The target is a bacterial dienelactone hydrolase: MASVVLFHSVLGLRPVELAAAERMRAAGHSVSVPDLFAGAVADTVDRGMELVEEIGWDRICERAKAALSGLPAATVLAGFSMGCGVVASVWPERPETPGVLLLHAPADIPSGMDITGRRAQLHVGERDDLWPAEDLRRWQMAAELAGMAAELFIYPGAGHFYTDPSLPDHHRLATEETWARALRFLGEV

The starting nanobody, numbered sequentially along its chain, is: QVQLVETGGGLVQAGGSLRLSCAASGSISSLKYMGWFRQAPGKEREFVATIRLSDGTTYYADSVKGRFTISRDNGKNMVYLQMHSLKPEDTAIYYCAANPFGGARNPRYVNYWGQGTQVTVSS

All structures and effects on binding described here are computed predictions, not measurements.

What does K32T do in the binder's CDR1? It is expected to reduce affinity, so the parent sequence keeps K32. The lysine grazes target G85, A88, S89 and D108, whereas threonine makes no lasting contact, probably because it is too short to reach them.

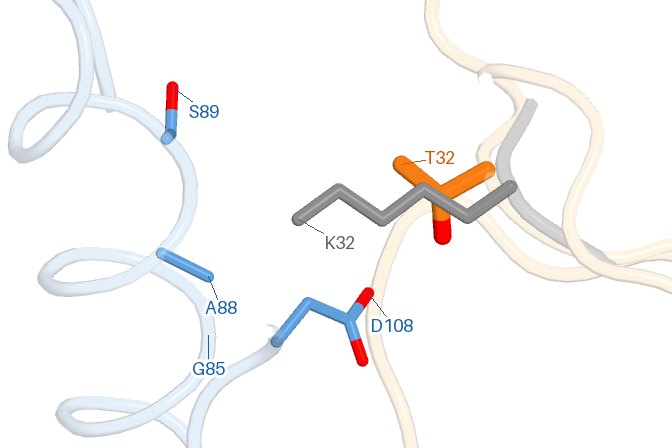
K32T beside target G85, A88, S89 and D108, with the old side chain in gray, the new one in orange and target residues in blue. Only one of the repeated predictions is pictured each time, with dashes for its possible hydrogen bonds; the text counts only contacts that most of the models share.

What happens when G103F and Y109W are made together in CDR3? The pair is expected to enhance affinity, and this mutant becomes the parent sequence. F103 rests against target W131, which glycine only brushes. W109 keeps the tyrosine's contacts with target V45 and L130, gives up M49, and adds V10, H160 and F161. Binder F101 loses contact with target V52. Both larger side chains plausibly bury more nonpolar surface, but neither can be credited alone.

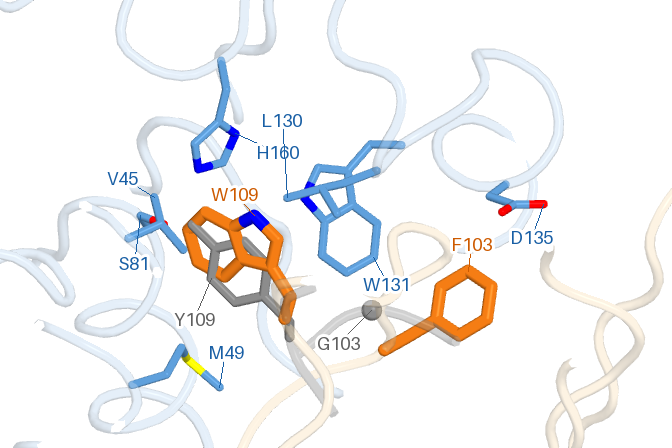
G103F and Y109W among target V45, M49, L130, W131 and H160.

How does G102F, in the same loop, fare? It is expected to help and is carried forward. Glycine has no stable partner here, while the phenylalanine ring meets target S81, M82, A105, L130 and W131. It appears to fill a largely hydrophobic space left vacant by glycine.

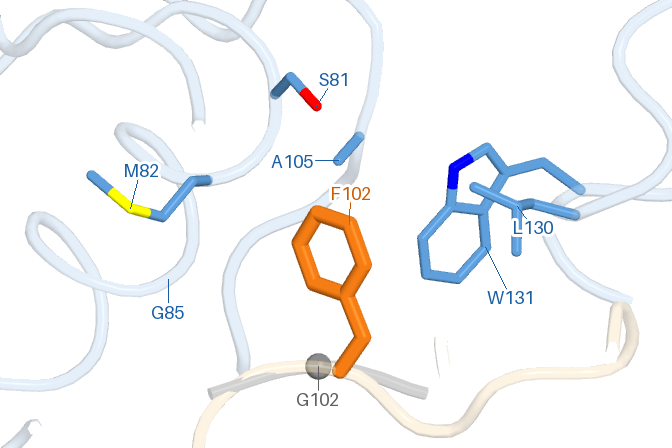
G102F with target S81, M82, A105, L130 and W131.

What is the effect of R105F in CDR3? It is expected to hurt badly, and arginine stays. Both side chains lie against target P132, but only arginine forms a salt bridge with target D135. Binder R52 and Y59 now bond to D135, while binder Y33 and R52 let go of target D108. Removing one charge seems to rearrange polar contacts well beyond its own position.

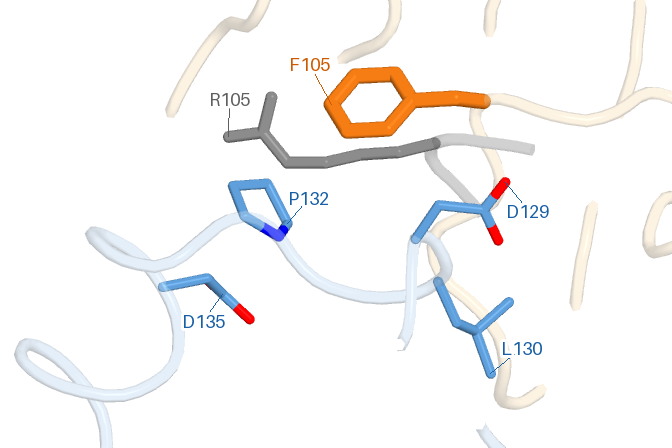
R105F near target D129, L130, P132 and D135.

What about R105K, which keeps the positive charge? This substitution is expected to reduce affinity and is not kept. Lysine only skims target P132 and makes no salt bridge to D135. The hydrogen bonds from binder Y33 to target D108 and from binder T58 to target R138 also disappear. Charge alone seems insufficient without arginine's reach and its broad guanidinium group.

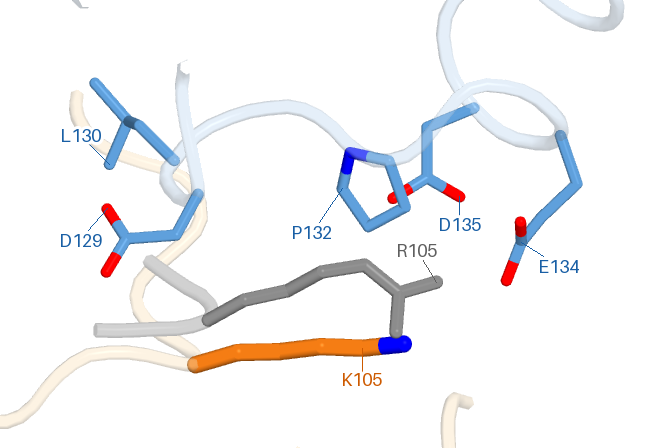
R105K near target L130, P132, E134 and D135.

How does S29G in CDR1 compare? Predicted affinity is essentially unchanged, so the parent sequence stands. Serine has only a glancing contact with target D58, and glycine has no steady one. Elsewhere, binder Q1 gains a hydrogen bond to target E53 and binder F102 loses some packing, with no evident net effect.

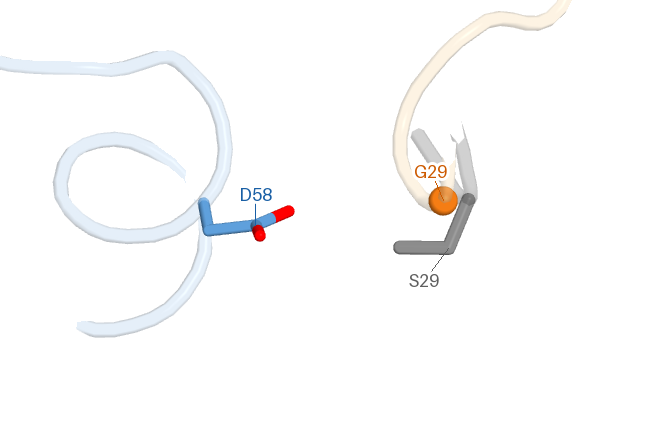
S29G beside target D58.

What comes of A104G in CDR3? It is expected to enhance affinity and joins the parent sequence. Alanine lightly touches target L130, and glycine is just as loosely associated with L130 and W131. Next door, however, binder R105 gains a backbone-to-backbone hydrogen bond with target L130. Glycine's small size and conformational freedom may let the loop settle close enough to form it.

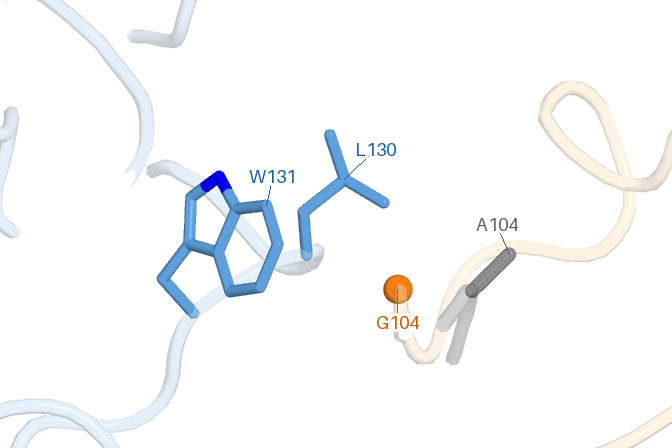
A104G beside target L130 and W131.

Does F103I in CDR3 change the picture? It is expected to make little difference, and F103 is retained. Isoleucine preserves the contact with target W131 but not with D135. The backbone bond from binder R105 to target L130 is lost, as is the packing of binder N106 against target D129. A branched hydrophobic side chain seems an adequate partner for W131, though the contacts do not explain why the losses cost so little.

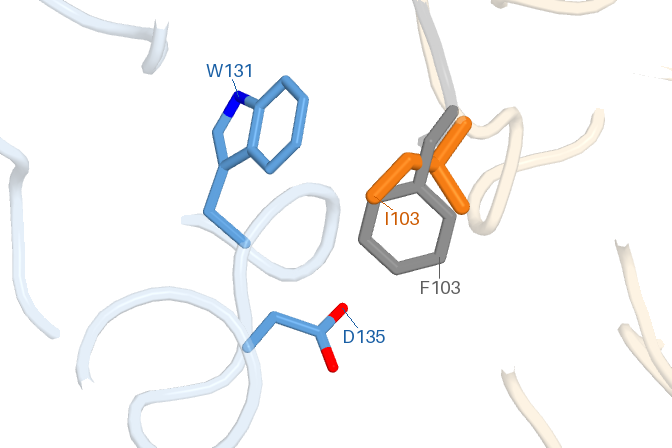
F103I beside target W131 and D135.

What follows from combining W109M and V110M in CDR3? The combination is expected to hurt and is dropped. M109 touches target L130 and W131 but lacks the tryptophan's contacts with V10, V45, H160 and F161. M110 loses valine's faint contact with target M49. Polar contacts shift too, with binder R105 replacing K65 as the salt-bridge partner of target E134. Loss of the broad indole ring is a plausible cause, but this mutant does not isolate it.

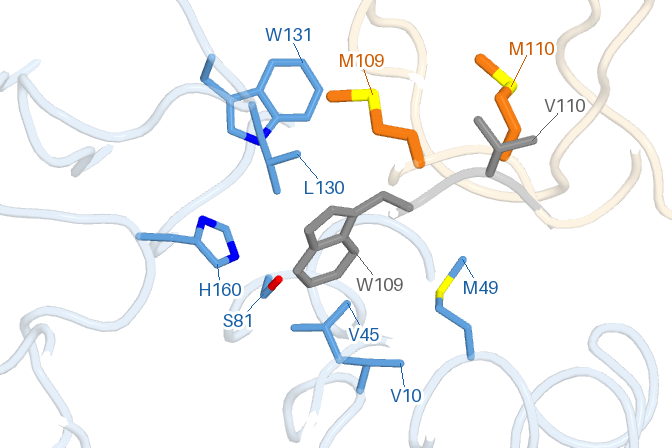
W109M and V110M among target V10, V45, M49, L130, W131 and H160.

How does Y59K in CDR2 turn out? It is expected to reduce affinity, so tyrosine remains. The ring lies against D135 and R138 on a target helix. Lysine trades that packing for a salt bridge to D135, and the backbone hydrogen bond between binder T58 and target R138 is lost. The new ion pair apparently does not repay those losses.

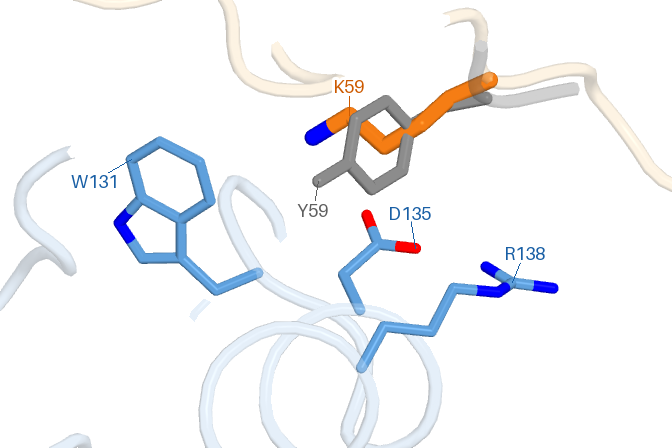
Y59K near target W131, D135 and R138.

And if Y59W in CDR2 is paired with R105V in CDR3? Together they are expected to hurt, and neither is kept. W59 stays against target R138 but leaves D135. V105 contacts target L130 and P132, yet has neither the salt bridge to D135 nor the backbone bond to L130. Either substitution could contribute to the decline.

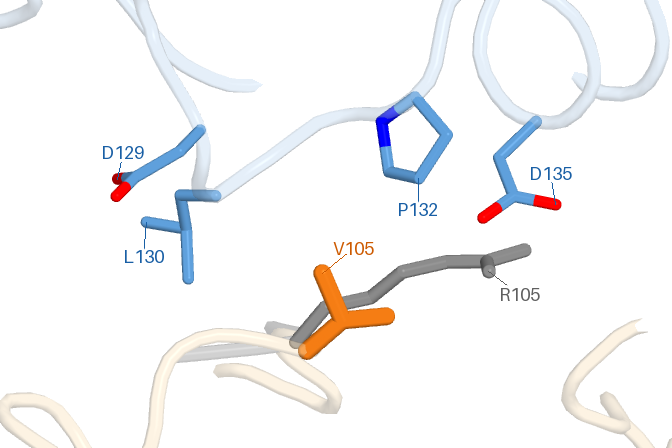
R105V near target D129, L130, P132 and D135.

What if R105V comes with F101R, also in CDR3? This pair is expected to reduce affinity sharply and is set aside. In the parent sequence, F101 nestles among target M49, W57 and M82, while R105 engages target L130, P132 and D135. The mutant cannot be placed reliably on the target, so its contacts are unknown. A charge would probably suit that nonpolar patch poorly, although F101R is not tested alone.

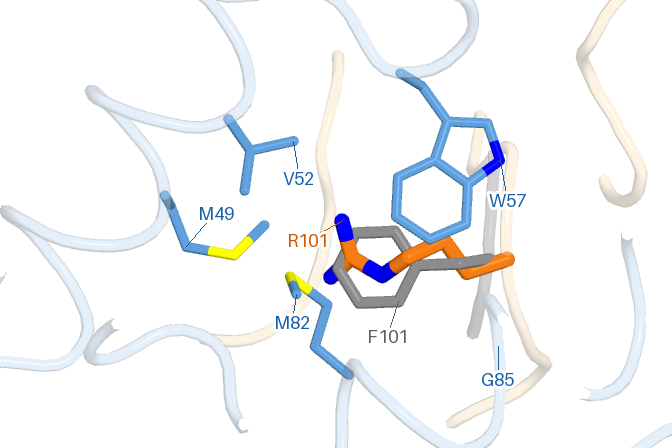
F101R with target M49, V52, W57 and M82.

What does G104L do to CDR3? It is expected to hurt, so glycine stays. Leucine finds no consistent partner, losing even glycine's light touch on target L130 and W131. Binder R52 and Y59 form bonds to target D135, while hydrogen bonds to target D108 and R138 are lost. Since glycine outperforms both alanine and leucine, a side chain here may interfere with how the loop sits.

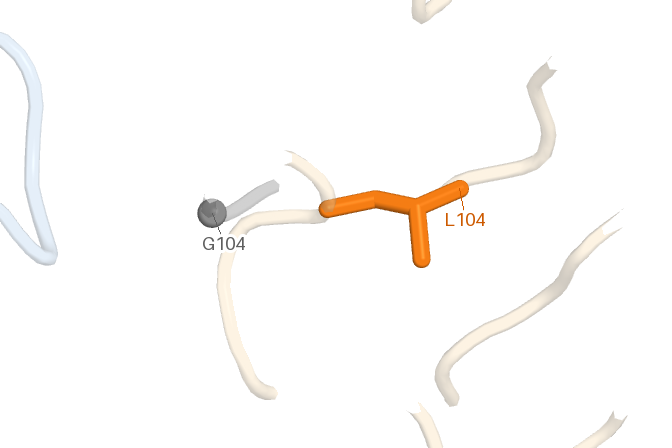
G104L with the old binder overlaid on the new pose and no target residue near enough to draw.

How does the CDR3 substitution R105Y fare? It is expected to reduce affinity greatly and is not adopted. Tyrosine keeps the contact with target P132 but loses the bonds to D135 and L130. As with phenylalanine, binder Y33 and R52 also release target D108. An aromatic ring seems a poor stand-in for arginine here, with or without a hydroxyl.

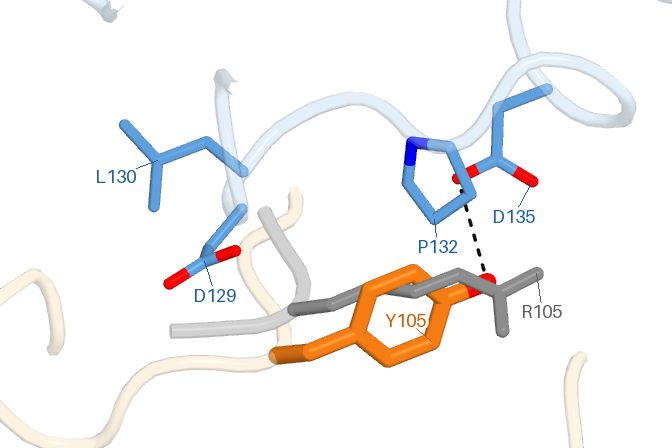
R105Y near target D129, L130, P132 and D135.

What is the result of N99S with F102G in CDR3? The pair is expected to hurt, leaving the parent sequence as it is. Neither residue at position 99 engages the target steadily. Removing the ring at 102 gives up target M82, A105, L130 and W131, and binder N106 loses its packing against target D129. This agrees with the earlier gain from G102F alone, though N99S may also play a part.

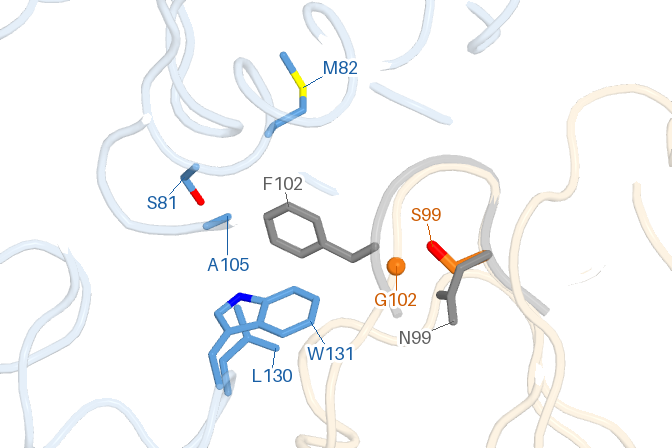
N99S and F102G with target S81, M82, A105, L130 and W131.

What happens with R52M in CDR2? It is expected to reduce affinity, and arginine is retained. Methionine still lies against target D108 but cannot form the salt bridge, which suggests that the charge matters beyond simple contact.

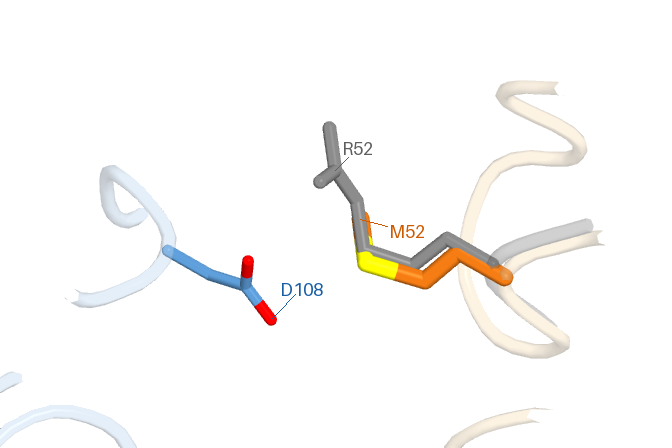
R52M beside target D108.

The best design overall carries G102F, G103F, A104G and Y109W, and is predicted to bind far better than the starting nanobody, through a confidently modelled interface. Its sequence is: QVQLVETGGGLVQAGGSLRLSCAASGSISSLKYMGWFRQAPGKEREFVATIRLSDGTTYYADSVKGRFTISRDNGKNMVYLQMHSLKPEDTAIYYCAANPFFFGRNPRWVNYWGQGTQVTVSS

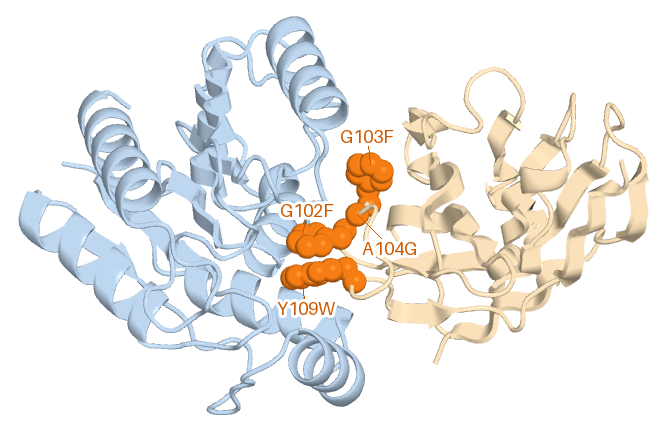
The whole final complex, with the target in pale blue, the binder in pale orange and side chains that differ from the start as orange spheres.

For this target, the predictions favor a CDR3 rich in large hydrophobic side chains. Binder F101 covers target M49, W57 and M82, binder F102 sits among target M82, A105, L130 and W131, and binder W109 spans target V10, V45, L130, H160 and F161. Position 103 accepts phenylalanine or isoleucine against target W131, while position 104 does best as glycine.

Around this core, the predictions favor specific polar partners: binder R105 for target D135, binder R52 and Y33 for target D108, and binder K32, which hydrogen-bonds to target S89 in the final model. They also prefer tyrosine to lysine at binder position 59, against target D135 and R138. They argue against adding bulk at 104, stripping rings from 101, 102 or 109 (each removal tested only alongside another substitution), and replacing R52 or R105, above all with an aromatic residue at 105.